# Side-chain preferences of an antibody against a Clostridium DUF5348 protein

A tryptophan, set in a strand among many acidic side chains, marks the site studied here on a DUF5348 domain-containing protein from Clostridium.

Target sequence: MEKQEFQVGDMIYCIDEDYREFEDIVVSVELERDGTICYTGDNGWDFFKEDIGKEIFRTREERSKFLSRP

Starting antibody Fv: VH: QVQLQQPGAELVKPGASVKLSCKASGYTFTDYFMHWVKQRPGRGLEWIGRIAPQYGGTAYNEKFKSKATLTVDKPSSTAYMALSSLTSADSAVYYCARQGITPRESTLYWGQGTTLTVSS VL: QAVVTQESALTTSPGETVTLTCRSSTGAVTDRNRPNWVQEKPDHLFTGLIGGTSDRAPGVPARFSGSLIGDKAALTITGGQTEDEAIYFCALKFGDLTVFGGGTKLTVL

The predicted pose of the binder on its target:
Amino acid sequence: MEKQEFQVGDMIYCIDEDYREFEDIVVSVELERDGTICYTGDNGWDFFKEDIGKEIFRTREERSKFLSRP
Amino acid sequence: QVQLQQPGAELVKPGASVKLSCKASGYTFTDYFMHWVKQRPGRGLEWIGRIAPQYGGTAYNEKFKSKATLTVDKPSSTAYMALSSLTSADSAVYYCARQGITPRESTLYWGQGTTLTVSS
Amino acid sequence: QAVVTQESALTTSPGETVTLTCRSSTGAVTDRNRPNWVQEKPDHLFTGLIGGTSDRAPGVPARFSGSLIGDKAALTITGGQTEDEAIYFCALKFGDLTVFGGGTKLTVL
């Protein structure tokens, strides 16, 4: 069973396709039929564990480190 | 009983702005997304955007980003769409449609639509 | 910008099974596109039928079912009725955006 990484009410730190920063709040956590977990932000974006560390970050600091990579 | 109440018609002049309303009842307003959709005769449906009433998160079709602004008033359970700089191309029926936030409650519940006529 | 494509028109007869399809320009349609099906009847009467690929809205007749077939989302009407004559739209989710197809006019003769 996939580990739940976020819960409803968690603040998330995000980047878009153009690497612009925004914040959102998790509003839904649902177990999919295939055993993966679907997270939904208040802006309507569904995201998954493979998005964490790439487009979705736990803290502003982690997002900043990602954006500062050489 | 779920209801989405929209005014039946609005008549406005070119160059003006209008604020279309969608009053929700019969459910917890903040548990559902609210979509806005444009329909012109023979042109099918165009998705304008979506607003989440809980925290005000929005998403817009790029075509409508400079035309439409989505807001909510939580105390009155009312969603609004403001349309600016109106032209005859904005004449259409505009629907609000509710969608559950969770994947399992993702069907659309539609309002009756507002017919907007932009005419001299 | 993603384009969602549906058959322009289909004809069926009462009691027959008909399948409407919904194709994405970006690739195969999956559950993550959250395929959604909506029925439009005369005088702008819109009824949500299916969401999340296959989840039927409350009160929608069981003859309506949703699925993924090959690279497309599909709406199947099993044993179609004369009142099923309508325009059917699909919508697909791409990230935080929703895109409607052009709609399929279903005629029941």

All structures and binding effects described here are computed predictions, not experimental observations. Heavy- and light-chain residues carry the prefixes H: and L: and are numbered sequentially along each chain; target residues, such as that tryptophan, Trp45, have no prefix. Each mutant is made from and compared with the parent, the best design so far.

## 1. H:I101G and L:R34A

H:Ile101 in CDR-H3 rests against Val27, while L:Arg34 in CDR-L1 forms salt bridges with Glu32 and Asp46. The model suggests that these substitutions leave affinity far lower. No reliable complex emerges, plausibly because both nonpolar contact and charge pairing are removed.

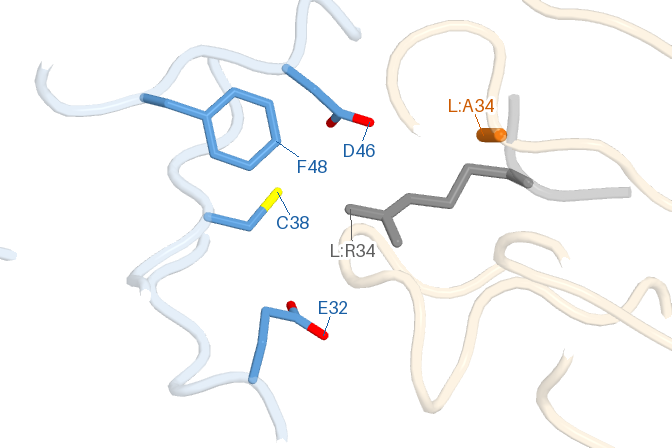
L:R34A near Glu32 and Asp46, with the old side chain gray, the new one orange and target residues blue. Throughout, dashed lines are the polar contacts of just the one model drawn; some don't hold up in repeat predictions, and the text doesn't count them.

## 2. H:A52N, H:T102L, H:R104I and L:T30R

H:Ala52 in CDR-H2 touches Asp42. In CDR-H3, H:Thr102 contacts Glu30 and H:Arg104 pairs with its charge; L:Thr30 has no steady partner. Relative to the parent, this mutant is predicted to be a far poorer binder. It cannot be placed confidently, though denying Glu30 a polar partner may contribute.

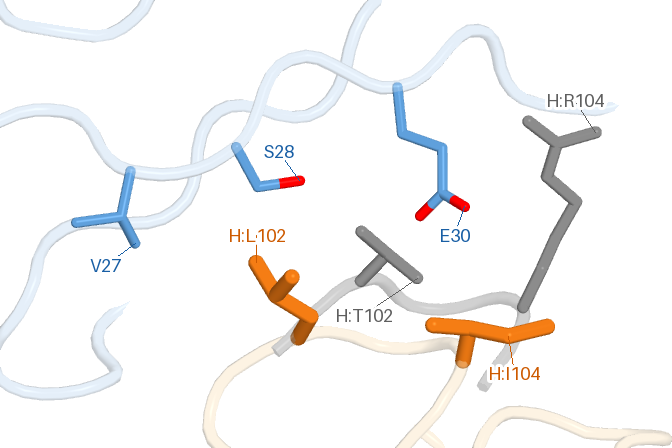
H:T102L and H:R104I beside Val27, Ser28 and Glu30.

## 3. H:Y55H, H:G56P, H:A59G and L:R34I

In CDR-H2, H:Tyr55 covers Ile25, Val27 and Asp42, the H:Gly56 backbone hydrogen-bonds to Asp42, and H:Ala59 grazes Asn43. L:Arg34 bridges Glu32 and Asp46. Engineered into the parent, these substitutions greatly loosen predicted binding. The binding geometry becomes uncertain; proline's lack of an amide hydrogen and the lost arginine charge are both possible causes.

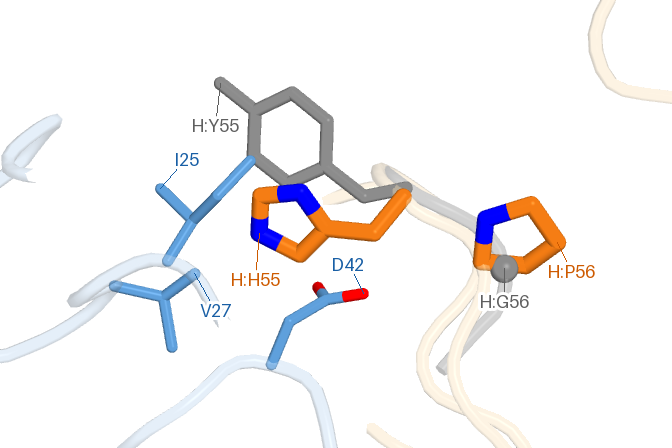
H:Y55H and H:G56P laid onto the parent's pose, near Ile25, Val27 and Asp42.

## 4. H:R104S and L:G95R

H:Arg104 forms a salt bridge with Glu30, and L:Gly95 in CDR-L3 only brushes Gly44 and Trp45. With both substitutions present, the binder's hold is expected to tighten greatly, and this mutant becomes the parent.

H:Ser104 hydrogen-bonds to Glu30 through backbone and side chain, although H:Thr102 eases away. L:Arg95 lies against Trp45 and pairs with Glu17 and Glu55, suggesting that a long cation suits an aromatic ring flanked by acids.

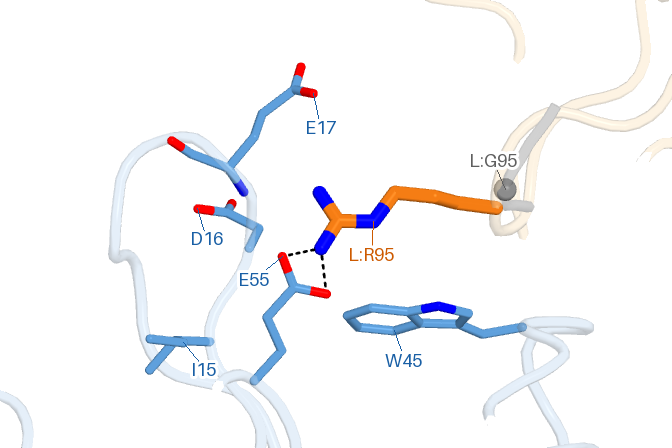
L:G95R beside Glu17, Trp45 and Glu55.

## 5. H:Y55F and L:R34Y

H:Tyr55 covers Ile25, Val27 and Asp42; L:Arg34 now hydrogen-bonds to Thr40 and pairs with Asp46. These substitutions are predicted to reduce affinity sharply. Phenylalanine keeps the ring's contacts, whereas L:Tyr34 merely leans on Asp46 and L:Arg95 loses its bridge to Glu17. Lost charge pairing seems the likelier cause.

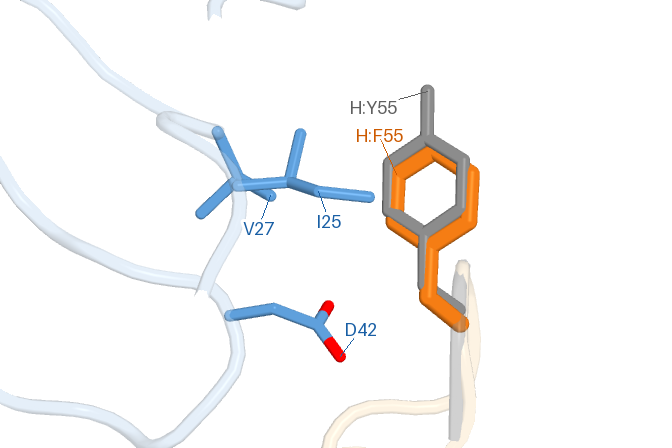
H:Y55F against Ile25, Val27 and Asp42.

## 6. H:I101L, H:S104L, L:R32K and L:D96G

H:Ile101 touches Val27, H:Ser104 bonds to Glu30, L:Arg32 engages Phe48 and Glu50, and L:Asp96 meets Asn43 and Trp45. The model suggests that affinity ends up lower. H:Leu101 and L:Lys32 retain their partners, but H:Leu104 loses the hydrogen bonds, L:Gly96 makes little contact, and the L:Arg95 bridge to Glu17 disappears. Any of these losses could contribute.

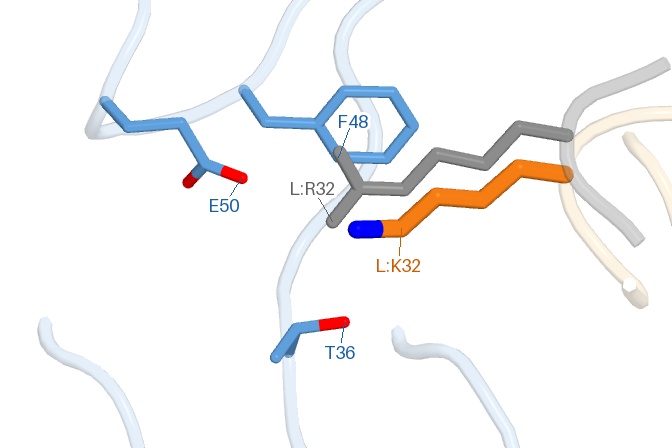
L:R32K near Thr36, Phe48 and Glu50.

## 7. L:R32K and L:R95S

L:Arg32 lies on Phe48 and pairs with Glu50, much as L:Arg95 lies on Trp45 and pairs with Glu17 and Glu55. The substitutions make the Fv a much poorer binder in the prediction. Lysine preserves its contacts, while serine forms no salt bridges and scarcely reaches Trp45, which points to L:R95S as the main cost.

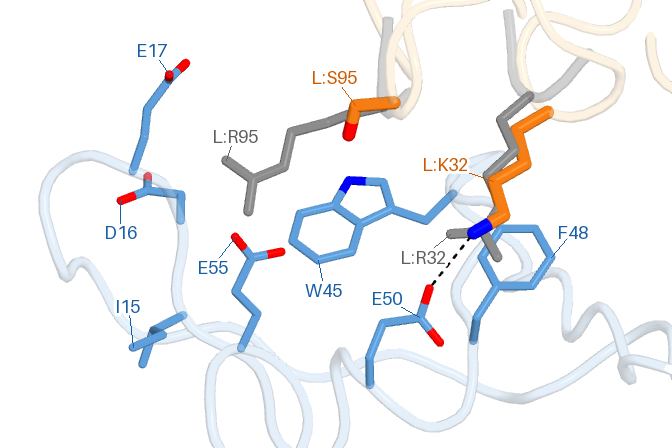
L:R95S and L:R32K with Glu17, Trp45, Phe48, Glu50 and Glu55.

## 8. H:G57R, H:I101R, L:R32G and L:D96R

The H:Gly57 backbone bonds to Asp42, H:Ile101 touches Val27, L:Arg32 engages Phe48 and Glu50, and L:Asp96 meets Asn43 and Trp45. Built into the parent, this set greatly loosens modelled binding.

H:Arg57, H:Arg101 and L:Arg96 pair with Asp24, Asp42 and Glu17, respectively. However, L:Gly32 loses its partners, and the bridges from L:Arg95 to Glu17 and L:Asp55 to Arg33 vanish. New salt bridges apparently need not repay such losses.

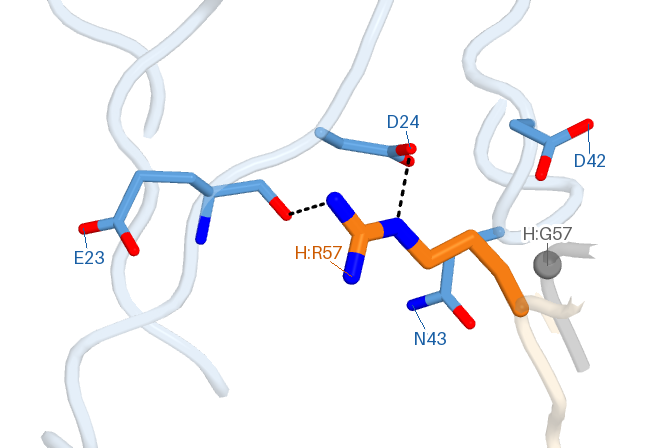
H:G57R among Glu23, Asp24, Asp42 and Asn43.

## 9. H:F33Y, H:P103K, L:R34E and L:D55I

H:Phe33 in CDR-H1 sits on Thr40 and Gly44, and H:Pro103 on Glu30 and Cys38. L:Arg34 engages Thr40 and Asp46, and L:Asp55 in CDR-L2 pairs with Arg33. With these substitutions, the hold is expected to loosen greatly.

H:Tyr33 bonds to the Gly41 backbone and H:Lys103 pairs with Glu32, but H:Ser104 loses its bonds to Glu30 and L:Ile55 has no partner. L:Glu34 approaches Asp46, probably causing repulsion.

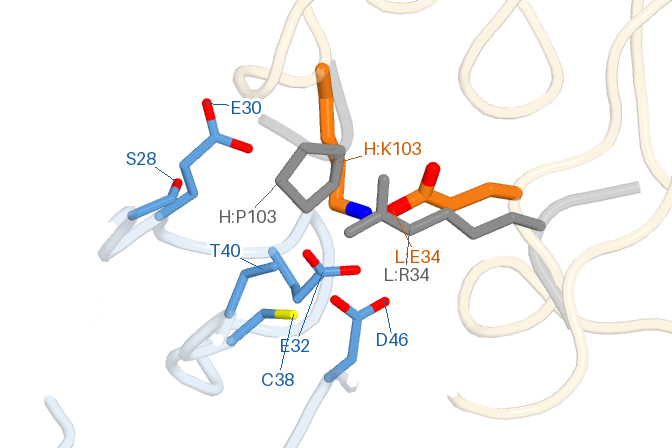
H:P103K and L:R34E near Glu30, Glu32, Thr40 and Asp46.

## 10. H:A52N, H:T102L, L:F94Y and L:D96Y

H:Ala52 touches Asp42, H:Thr102 skims Ser28 and Glu30, L:Phe94 has no steady contact, and L:Asp96 meets Asn43 and Trp45. The combination is predicted to enhance affinity and is carried forward.

H:Asn52 adds a hydrogen bond to Asp42, and L:Tyr96 reaches Phe22 as well as Asn43 and Trp45. Either could explain the gain, since the other substitutions add no contacts and H:Ile101 slips off Val27.

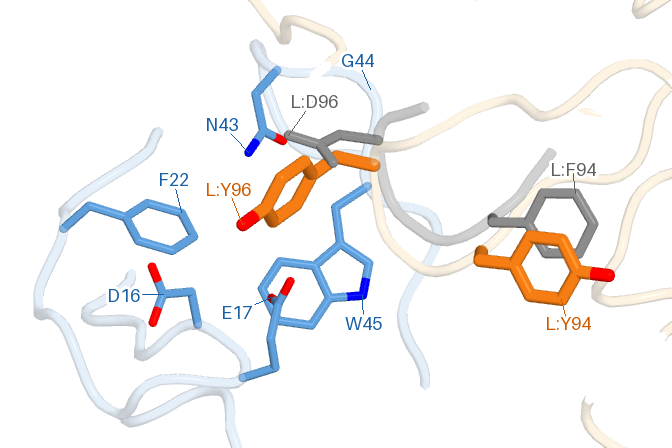
L:D96Y and L:F94Y with Phe22, Asn43 and Trp45.

## 11. L:R95K and L:Y96D

L:Arg95 engages Glu17, Trp45 and Glu55, while L:Tyr96 contacts Phe22, Asn43 and Trp45. The model suggests that the pair leaves affinity lower than before. Lysine misses Glu17 and aspartate misses Phe22, hinting that the broad guanidinium group, the aromatic ring or both matter here.

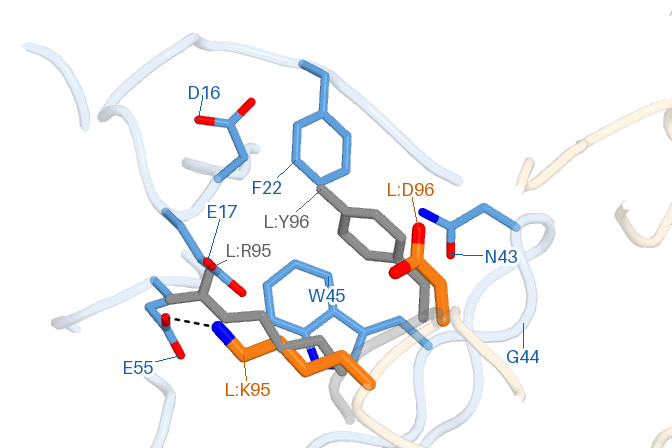
L:R95K and L:Y96D near Glu17, Phe22, Trp45 and Glu55.

## 12. H:I101R and L:R32G

H:Ile101 now only grazes Val27, Ser28 and Thr40; L:Arg32 still engages Phe48 and Glu50. Relative to the parent, this mutant is computed to be a far poorer binder. H:Arg101 settles against Val27, while L:Gly32 makes no lasting contact. Abandoning Phe48 and Glu50 is a likely cost, although neither substitution is tested alone.

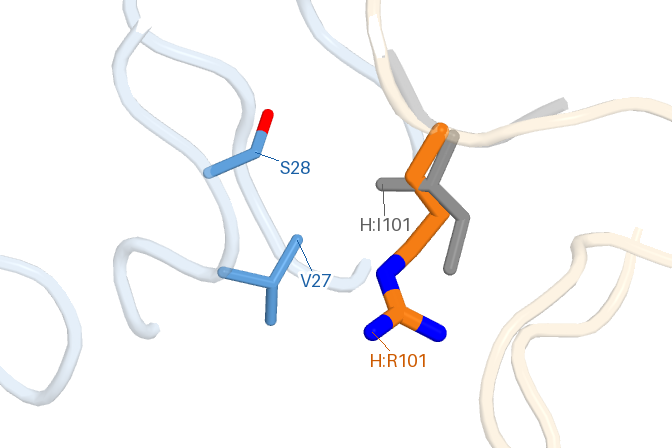
H:I101R beside Val27 and Ser28.

## 13. H:N52T, L:R32Y, L:S54F and L:K93R

H:Asn52 bonds to Asp42, L:Arg32 engages Phe48 and Glu50, L:Ser54 has no steady partner, and L:Lys93 holds Asp46 and the Gly44 backbone. Introduced together, the substitutions greatly loosen predicted binding.

H:Thr52 bonds to the Asp42 backbone and L:Phe54 meets Arg33. However, L:Tyr32 loses Glu50, L:Arg93 loses Gly44, and L:Tyr96 leaves Phe22 and Asn43, so the damage may be distributed.

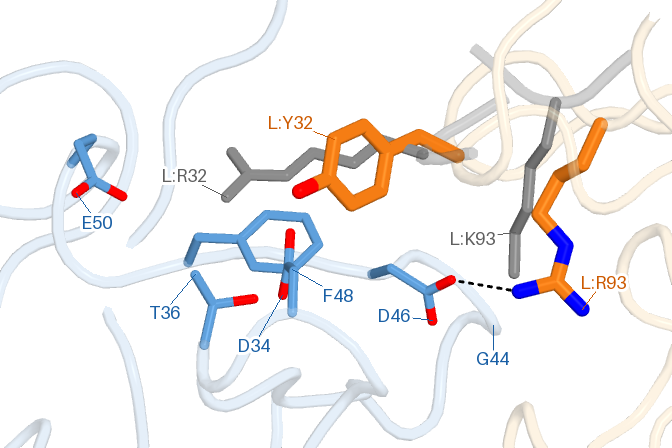
L:R32Y and L:K93R with Gly44, Asp46, Phe48 and Glu50.

## 14. L:T30R and L:D31K

In CDR-L1, L:Thr30 makes no steady contact and L:Asp31 just brushes Arg33. With both substitutions present, the hold is expected to tighten, and this mutant becomes the parent.

L:Lys31 pairs with Glu32 and Asp34, hydrogen-bonds to Thr36 and rests on Phe48, while L:Arg32 gains a bridge to Asp51. L:Arg30 finds no partner, so the charge reversal beside this acidic patch probably contributes more.

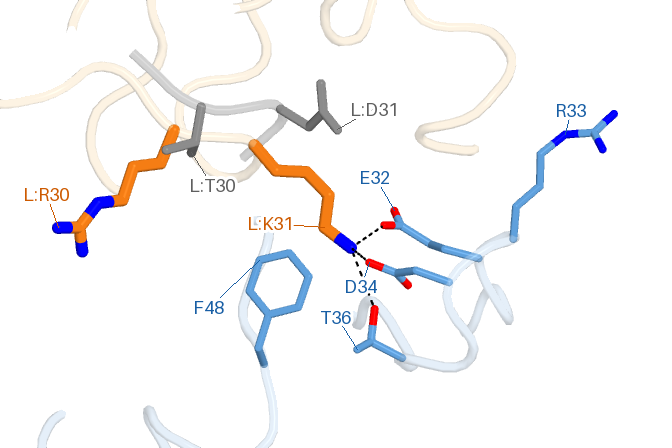
L:D31K and L:T30R with Glu32, Asp34, Thr36 and Phe48.

## 15. H:R50Q and L:R95I

H:Arg50 in CDR-H2 bonds to the Asn43 backbone; L:Arg95 lies against Glu17 and Trp45 and pairs with Glu55. The substitutions are predicted to reduce affinity severely. Glutamine loses the hydrogen bond, and isoleucine contacts Asp16 and Trp45 without pairing charges. L:Lys31 and L:Arg34 also shed contacts, suggesting a wider disturbance.

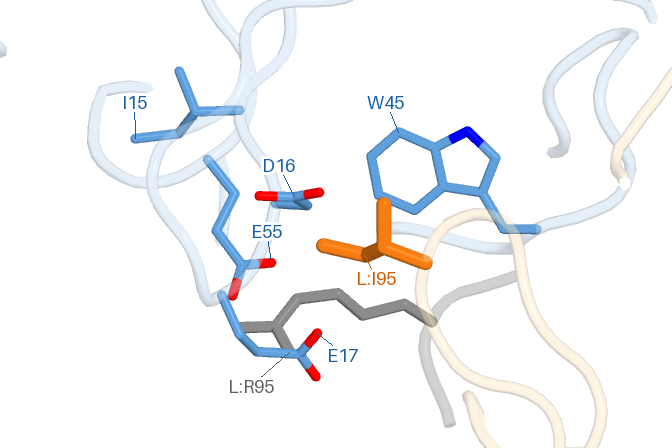
L:R95I near Asp16, Glu17, Trp45 and Glu55.

## What the target favors

The best design is mutant 14, predicted to bind far better than the starting Fv. It carries H:A52N, H:T102L, H:R104S, L:T30R, L:D31K, L:F94Y, L:G95R and L:D96Y.

Final sequence: VH: QVQLQQPGAELVKPGASVKLSCKASGYTFTDYFMHWVKQRPGRGLEWIGRINPQYGGTAYNEKFKSKATLTVDKPSSTAYMALSSLTSADSAVYYCARQGILPSESTLYWGQGTTLTVSS VL: QAVVTQESALTTSPGETVTLTCRSSTGAVRKRNRPNWVQEKPDHLFTGLIGGTSDRAPGVPARFSGSLIGDKAALTITGGQTEDEAIYFCALKYRYLTVFGGGTKLTVL

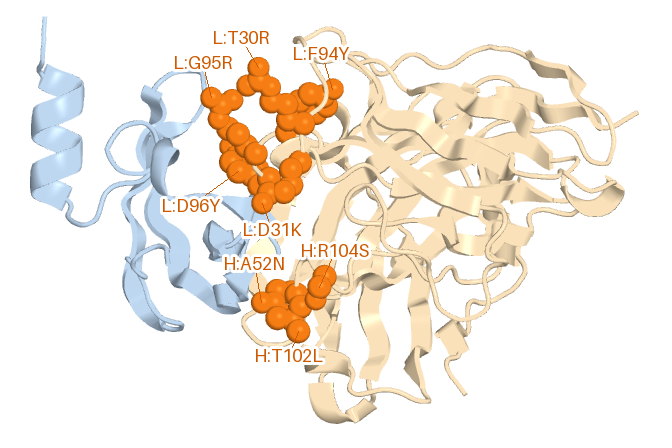
The final complex, with the target pale blue, the binder pale orange and side chains that differ from the start as orange spheres.

Because substitutions always come in groups, individual preferences remain inferences. The predictions chiefly favor well-placed light-chain cations: L:Arg95 at Trp45, Glu17 and Glu55; L:Arg32 at Phe48, Glu50 and Asp51; L:Lys31 at Glu32 and Asp34; and L:Arg34 and L:Lys93 at Asp46.

They also favor compact hydrogen-bonding residues, H:Ser104 at Glu30 and H:Asn52 at Asp42, with H:Arg50 reaching the Asn43 backbone. Aromatic rings supply the packing: L:Tyr96 on Phe22 and Trp45, H:Tyr55 on Ile25 and Val27, and H:Phe33 on Thr40 and Gly44.

The predictions disfavor replacing L:Arg32, L:Arg34 or L:Arg95, placing an acid beside Asp46, exchanging H:Ser104 for a hydrophobic residue, and adding positive charge at the expense of established contacts.